Researcher: The site on this target, the DNA sulfur modification protein DndE from Gammaproteobacteria, is mostly helical and mixes greasy side chains with a few charges. How does a nanobody cover such a surface without crowding it or burying unpaired polar groups?
The target sequence is: MLPTRGLKLTKETEELLRRLKLKAKVTPNVVSRLAFFKSVESGYRYHDPSIKLDGSLVLDKVTWLGDLTLVIDCTLKMLYPSLDSKELEKAWATHVQHGVKTLRSAKSLVDIV
The starting nanobody is: EVQLVESGGGLVQPGGSLRLSCAASGRLSGILMMAWFRQAPGQEREFVAGILKAPGVTLYADSVRGRFTNSRDNSKNTLYLQMNSLRAEDTAVYYCAALPLASAFSVFPYNYYAYWGQGTLVTVSS

Co-folded model of the target and the binder:
Amino acid sequence: MLPTRGLKLTKETEELLRRLKLKAKVTPNVVSRLAFFKSVESGYRYHDPSIKLDGSLVLDKVTWLGDLTLVIDCTLKMLYPSLDSKELEKAWATHVQHGVKTLRSAKSLVDIV
Amino acid sequence: EVQLVESGGGLVQPGGSLRLSCAASGRLSGILMMAWFRQAPGQEREFVAGILKAPGVTLYADSVRGRFTNSRDNSKNTLYLQMNSLRAEDTAVYYCAALPLASAFSVFPYNYYAYWGQGTLVTVSS
């Protein structure tokens, strides 16, 4: 399970989300959820534990994940059954980063799909 | 762009079983979840069971947990709902539905699902 306390992304991911908010008028939280699933669907997988979660925005689990909290937790558990909560945060942040990079050319929510 | 066709509904006695099928076609790449909903007379469509396209996580409404099993075949284009230990309260029109990733703010409310089959009637009666 992801930690229930504050979760962080990388600084790079936060910058991309900020740019998408300005360009496409979408909230970072919603974009992060879409990015997560686009990354998982593509077959990409977390493999680099050296990732540094150096973002400044620290939001609790429910704030990041919203009503998809259960779905995202279950997805991470199925993909990474042996990872602890700290490593699962890295896996989540890795998926968000990967997915956001594929979305950064979007002009609106319709383009994100 | 996504087409869903249900089959397998019918009349069954309490305690009996039915298996519903949902044949899916079209562009499935943008779909997060496939789900079964049901609607009894005078009620809104309610979530019954769902399965994530990848990695295949399954979810069930509390009222059906342990009695219904949601599954997909190896081709990944057909969704099944195995319904066991049926009760009169399970009488409803059953719908197959698909949830686009872009509209997936939650997975339980029916209004987020963009694609629907025609429905198949299940009647549980003595």

Modeller: All structures and outcomes here are computational estimates, not measurements. Numbering runs sequentially along each chain, without an antibody scheme. The binder's CDR1 meets target F37, its CDR2 lies along target V71 to L79, with a salt bridge from binder K53 to target E41, and its CDR3 reaches target residues including V30, L34 and V113. Each candidate is compared with the parent, the best design so far.

Researcher: Is binding preserved, improved, or reduced following L52->F, V57->W and F105->V?

Modeller: Greatly reduced, by prediction. In the parent, binder L52 rests on target V71, V57 on C74, T75 and M78, and F105 on V30. The candidate has no reliable pose. Bulkier rings may crowd CDR2, but the substitutions cannot be separated.

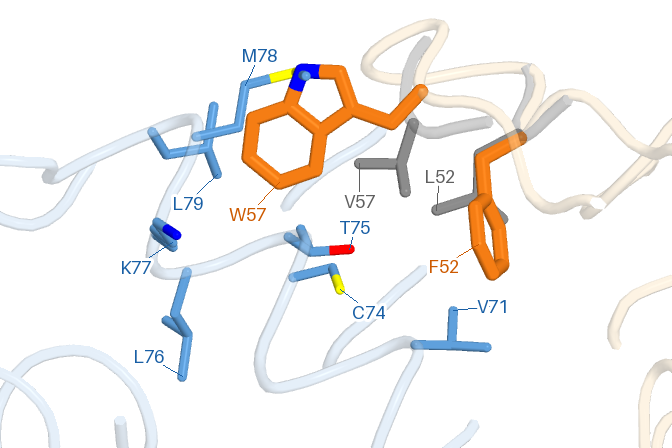
V57->W and L52->F laid onto the parent's pose near target V71, C74, T75 and M78, with old side chains gray, new ones orange and target residues blue. Throughout, dashed lines are the polar contacts of just the one model drawn; only those that persist from model to model count as bonds in the text.

Researcher: Would F105->Y alone make the binder better?

Modeller: Probably not; it looks about unchanged. Either ring at this CDR3 position lies against target V30, so the added hydroxyl seems tolerated without contributing. The parent keeps F105.

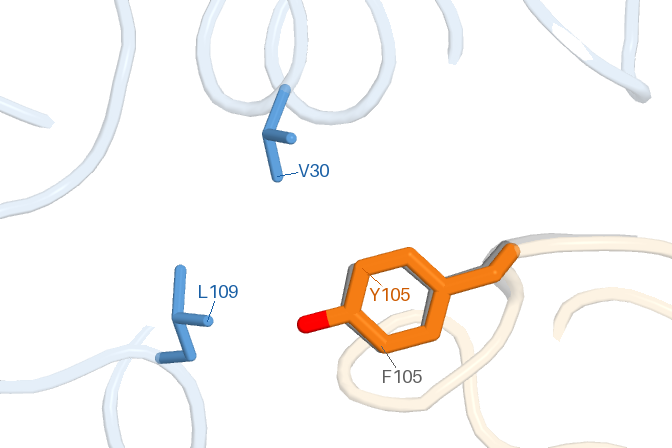
F105->Y beside target V30 and L109.

Researcher: I'm curious whether G30->Y, L32->V and P55->N leave the target bound more firmly.

Modeller: No, far less firmly in the prediction, with no dependable pose. In the parent's CDR1, G30 has no steady contact and L32 meets target F37, while P55 in CDR2 sits against target T75, M78 and L79. Asparagine could suit that largely nonpolar patch poorly, though any of the three may be responsible.

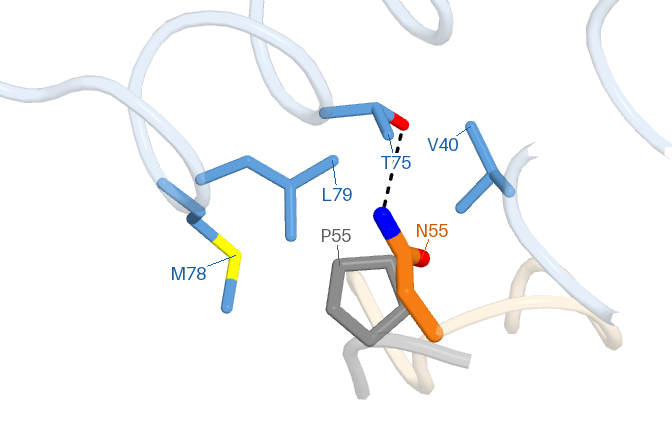
P55->N near target V40, T75, M78 and L79.

Researcher: Explain what A54->V does to binding.

Modeller: It is predicted to enhance binding. Alanine in CDR2 only grazes target V40, whereas valine settles against both V40 and E41. Its extra methyl groups plausibly fill spare room and bury more nonpolar surface. This candidate becomes the parent.

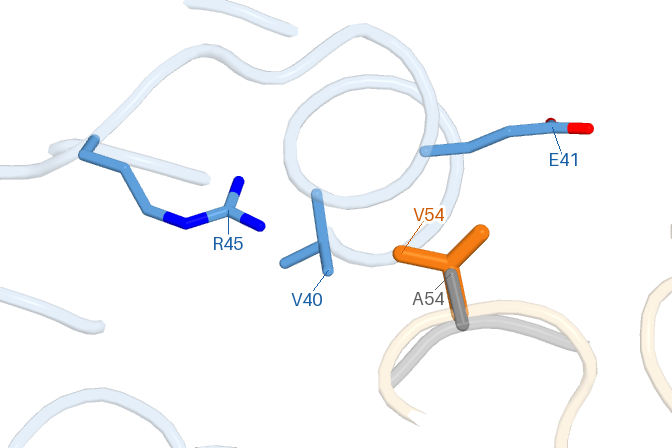
A54->V beside target V40, E41 and R45.

Researcher: I'm worried L32->I, F105->L and S106->H might wreck binding. Should I be?

Modeller: Yes, binding is predicted to worsen sharply. The parent's L32, F105 and S106 touch target F37, V30 and D67, respectively. The candidate cannot be placed with confidence, so it is unclear whether the altered branching, the lost ring or the bulkier histidine matters most.

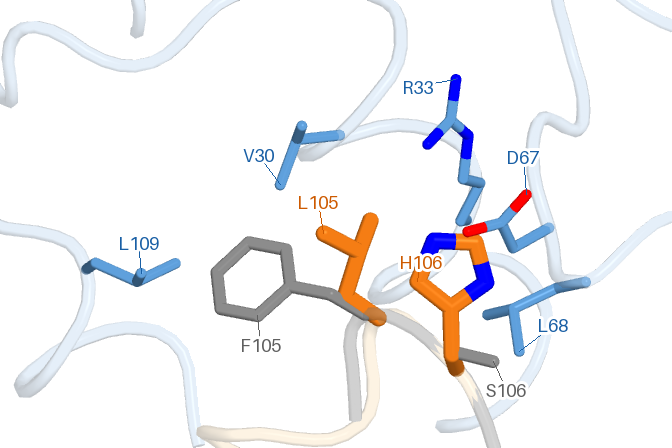
F105->L and S106->H laid onto the parent's pose near target V30, R33, D67 and L68.

Researcher: Evaluate L101->V: better binder, worse binder, or equivalent?

Modeller: A much worse binder, as modelled. L101 in CDR3 spans target L34, F37 and K38, and with valine no convincing pose remains. Valine is also hydrophobic, but shorter and branched nearer the backbone, which suggests that reach and shape matter here.

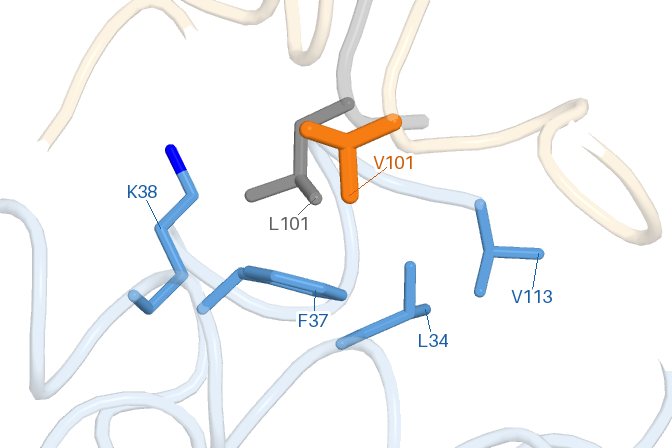
L101->V beside target L34, F37, K38 and V113.

Researcher: Is binding preserved, improved, or reduced following V57->N?

Modeller: Reduced, by prediction. Valine in this parent touches target C74 and M78, while asparagine retains only M78. A polar amide is probably a poor partner for these sulfur-containing, largely nonpolar side chains.

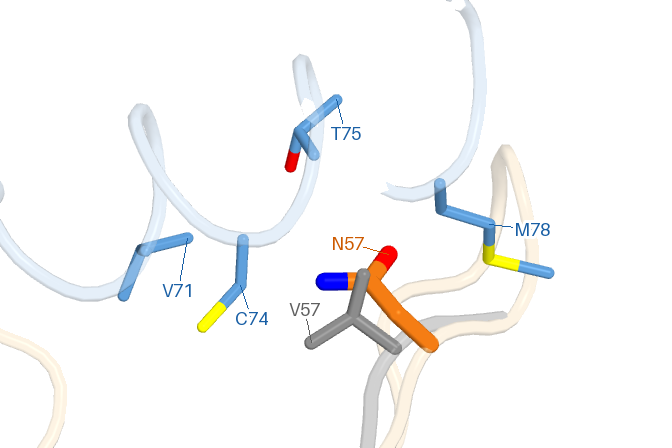
V57->N near target V71, C74, T75 and M78.

Researcher: Would V57->T, A104->Y and F105->N make the binder better?

Modeller: Probably not; it looks far worse, and its placement is uncertain. Polar groups replace the binder's nonpolar contacts with target C74, M78 and V30, and a large ring arrives where A104 only brushes target L68. Each is a possible cost.

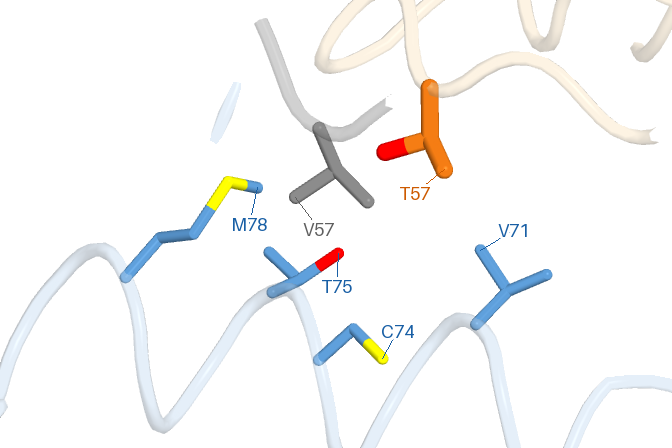
V57->T near target V71, C74, T75 and M78.

Researcher: Do V54->A, A102->L and F105->Q leave the target bound more firmly than the parent does?

Modeller: No, less firmly, as computed. In CDR3, L102 keeps alanine's contact with target V113 and adds L109. However, A54 loses target V40, keeping E41, and Q105 leaves target V30 to skim D67 and L68. Undoing the helpful valine probably contributes, while the leucine's own worth stays unknown.

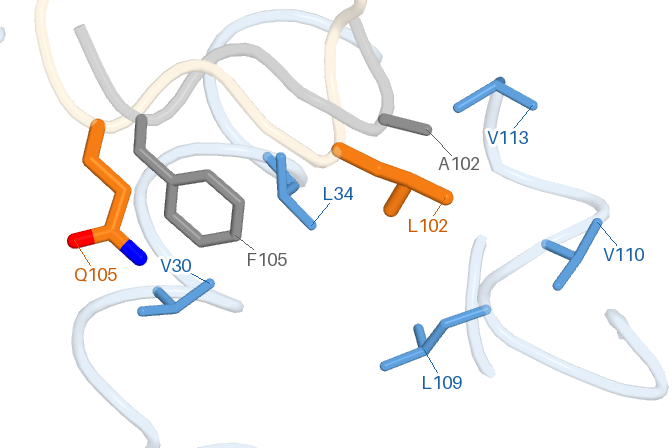
A102->L and F105->Q near target V30, L34, L109 and V113.

Researcher: Explain what G56->Y does to binding.

Modeller: It is predicted to impair binding severely. Glycine and tyrosine both make only glancing contact with target M78, so the contacts do not explain this. CDR2 may need a backbone conformation that glycine adopts more easily.

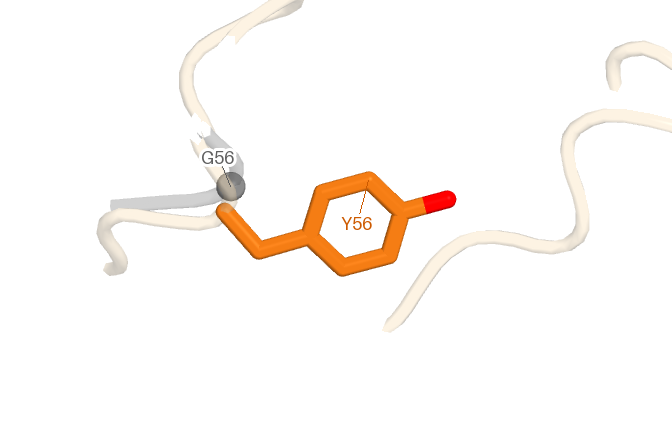
G56->Y, with no target residue close enough to be drawn.

Researcher: Should I worry that L32->F, T58->I and P109->S might wreck binding?

Modeller: No, they are predicted to enhance it. Binder F32 meets target F37 as leucine does, now ring against ring. Binder positions 58 in CDR2 and 109 in CDR3 have no steady target contact before or after, but could influence loop shape. None can be credited alone, and all three pass into the new parent.

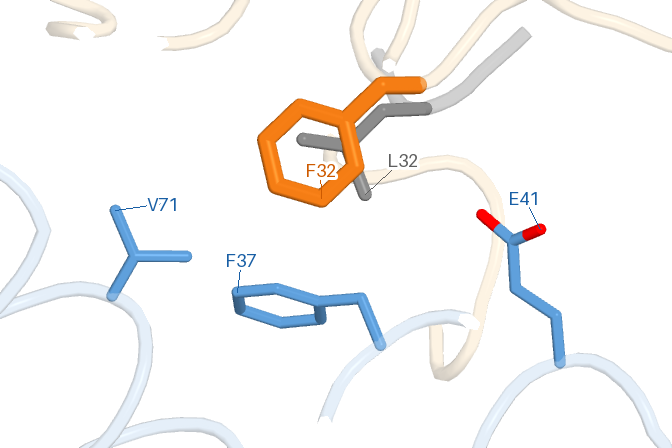
L32->F near target F37, E41 and V71.

Researcher: Evaluate V57->I: better, worse, or equivalent?

Modeller: Much worse, as modelled. Isoleucine keeps target C74 and gains T75 but loses M78, and the parent's contact between binder L59 and target L70 disappears. One extra carbon may be enough to unsettle how CDR2 sits on the helix.

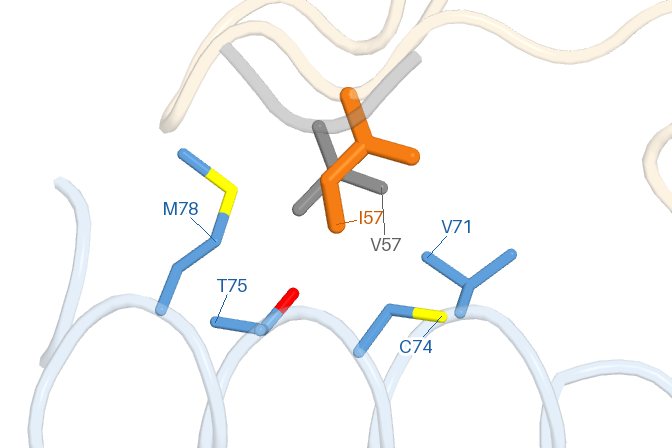
V57->I near target V71, C74, T75 and M78.

Researcher: Is binding preserved, improved, or reduced following L52->D, L101->F and S106->G?

Modeller: Greatly reduced, by prediction, with no trustworthy pose. In this parent, L52 covers target V71, L101 meets L34 and K38, and S106 touches D67. A charge facing valine, a bulkier ring and a deleted side chain could each hurt.

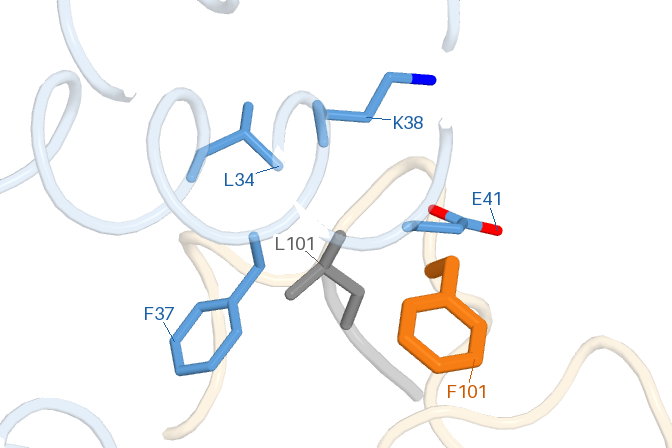
L101->F near target L34, F37, K38 and E41.

Researcher: Would V54->G make the binder better?

Modeller: Probably not; it looks far worse. Valine's contacts with target V40 and E41 dwindle to a faint touch on E41, and the binder adopts a different pose. Together with the alanine comparison, this suggests that the side chain helps seat CDR2.

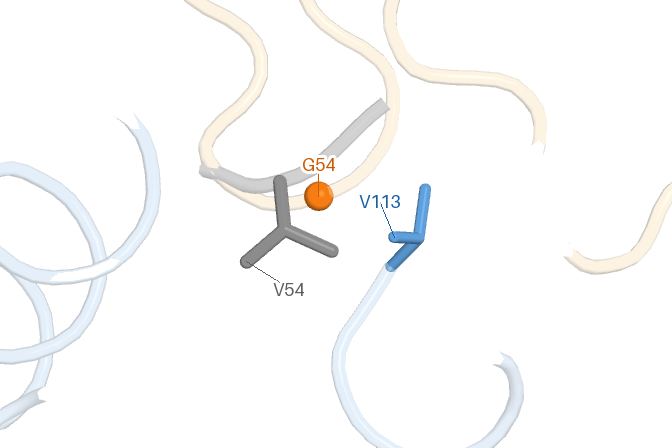
V54->G with the parent laid onto the new pose, showing target V113.

Researcher: I'm curious whether G56->D, V57->T and V107->D give a firmer hold on the target.

Modeller: No, a far weaker one is predicted, and no pose is credible. The parent's G56 and V57 lie by target M78, and V107 in CDR3 rests on target V71. Carboxylates are costly to strip of water against such nonpolar residues, although no single cause is isolated.

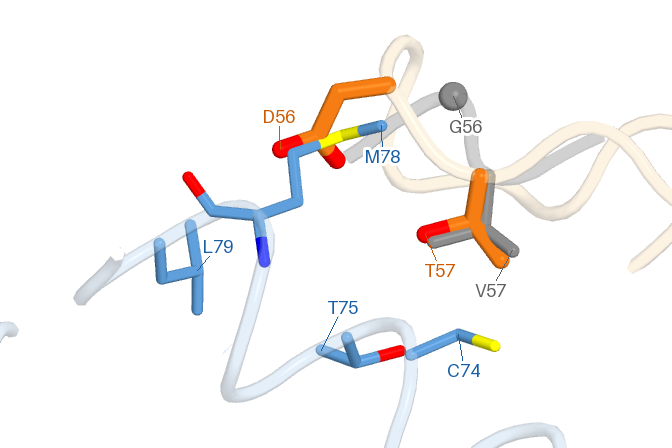
V57->T and G56->D laid onto the parent's pose near target C74, T75, M78 and L79.

Researcher: Explain what V54->R, S106->G and V107->A do to binding.

Modeller: They are predicted to impair it heavily. Arginine could in principle pair with target E41, but no dependable pose supports that. It replaces the compact valine on target V40, while the other substitutions trim the side chains meeting target D67 and V71.

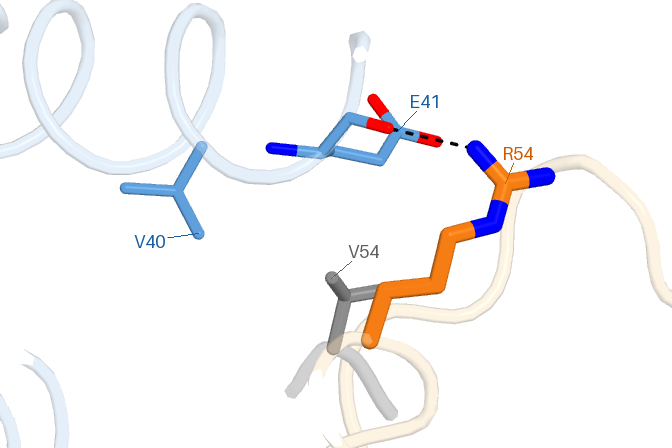
V54->R beside target V40 and E41.

Researcher: I'm worried about F32->Y, P55->A and G56->N. Should I be?

Modeller: Yes, binding is predicted to worsen greatly. The pose shifts: Y32 trades target F37 for V30 and L34, and A55 leaves T75, M78 and L79 to graze F37 and E41. N56 swaps a slight touch on target M78 for a backbone hydrogen bond with E41, and binder F108 gains target D67. These gains apparently cannot offset binder V54, V57 and L59 losing target V40, C74 and L70.

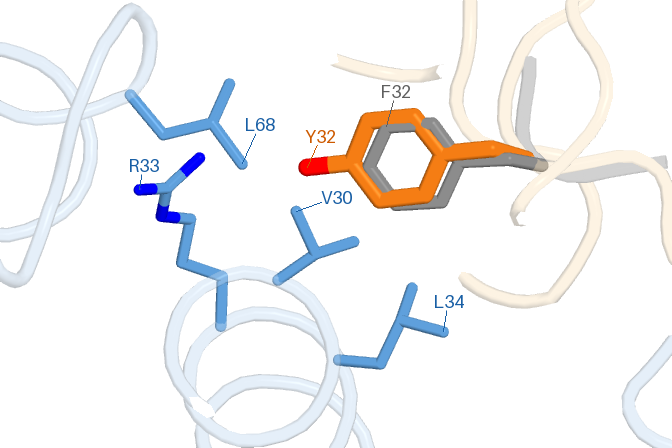
F32->Y with the parent laid onto the new pose, near target V30, R33, L34 and L68.

Researcher: Evaluate V57->N on the current parent: better, worse, or equivalent?

Modeller: Much worse, as computed. Asparagine again keeps target M78 and loses C74, and here binder L59 also comes off target L70. That wider disruption may explain the large penalty.

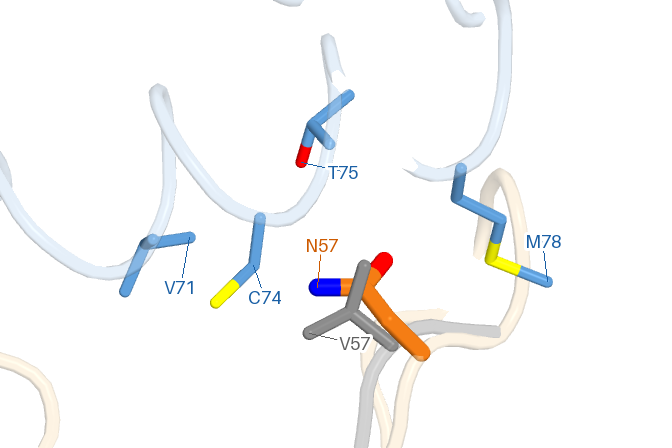
V57->N near target V71, C74, T75 and M78.

Researcher: Is binding preserved, improved, or reduced following V54->A, P100->D and F105->Q?

Modeller: Reduced, by prediction. A54 retains target E41 but loses V40, and Q105 exchanges target V30 for light touches on D67 and L68. Position 100 in CDR3 has no steady contact either way. The lost nonpolar packing is a plausible cause, though the substitutions are not tested apart here.

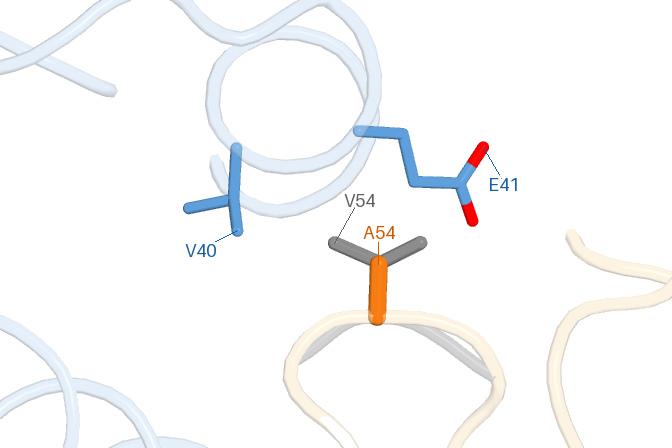
V54->A beside target V40 and E41.

Researcher: Which design is best overall?

Modeller: The one carrying L32->F, A54->V, T58->I and P109->S. It is predicted to bind far better than the start, with moderate confidence in its interface.
Its sequence is: EVQLVESGGGLVQPGGSLRLSCAASGRLSGIFMMAWFRQAPGQEREFVAGILKVPGVILYADSVRGRFTNSRDNSKNTLYLQMNSLRAEDTAVYYCAALPLASAFSVFSYNYYAYWGQGTLVTVSS

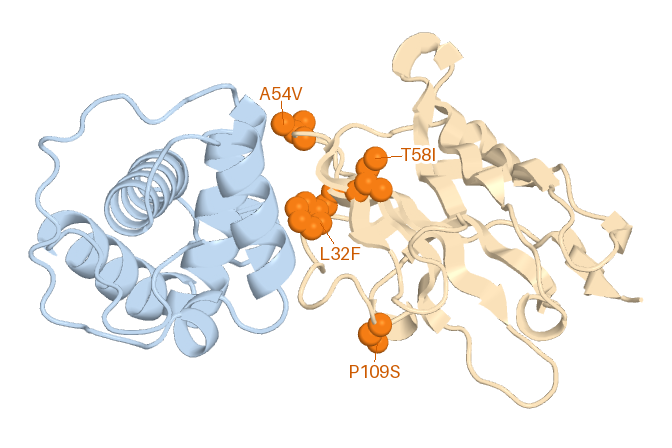
The final complex, with the target pale blue, the binder pale orange and side chains that differ from the start as orange spheres.

Researcher: What does this target want from a binder?

Modeller: The predictions favor closely fitted nonpolar side chains. In CDR2, they favor valine at 54 against target V40 and E41, valine at 57 against C74 and M78, and glycine at 56. In CDR3, they favor leucine at 101 against target L34 and K38, and accept either phenylalanine or tyrosine at 105 against V30.

Other contacts in the best model lack individual tests: binder F32 on target F37, L52 and V107 on V71, P55 on T75, M78 and L79, L59 on L70, A102 on V113, and S106 on D67.

The predictions argue against shrinking binder positions 54 or 101, putting a ring at 56, and making 57 larger or polar. Charges facing the nonpolar patches also look unpromising, though they appear only in combinations. Hydrophobicity alone seems insufficient, since even a one-carbon change at 57 or 101 brings a large predicted loss.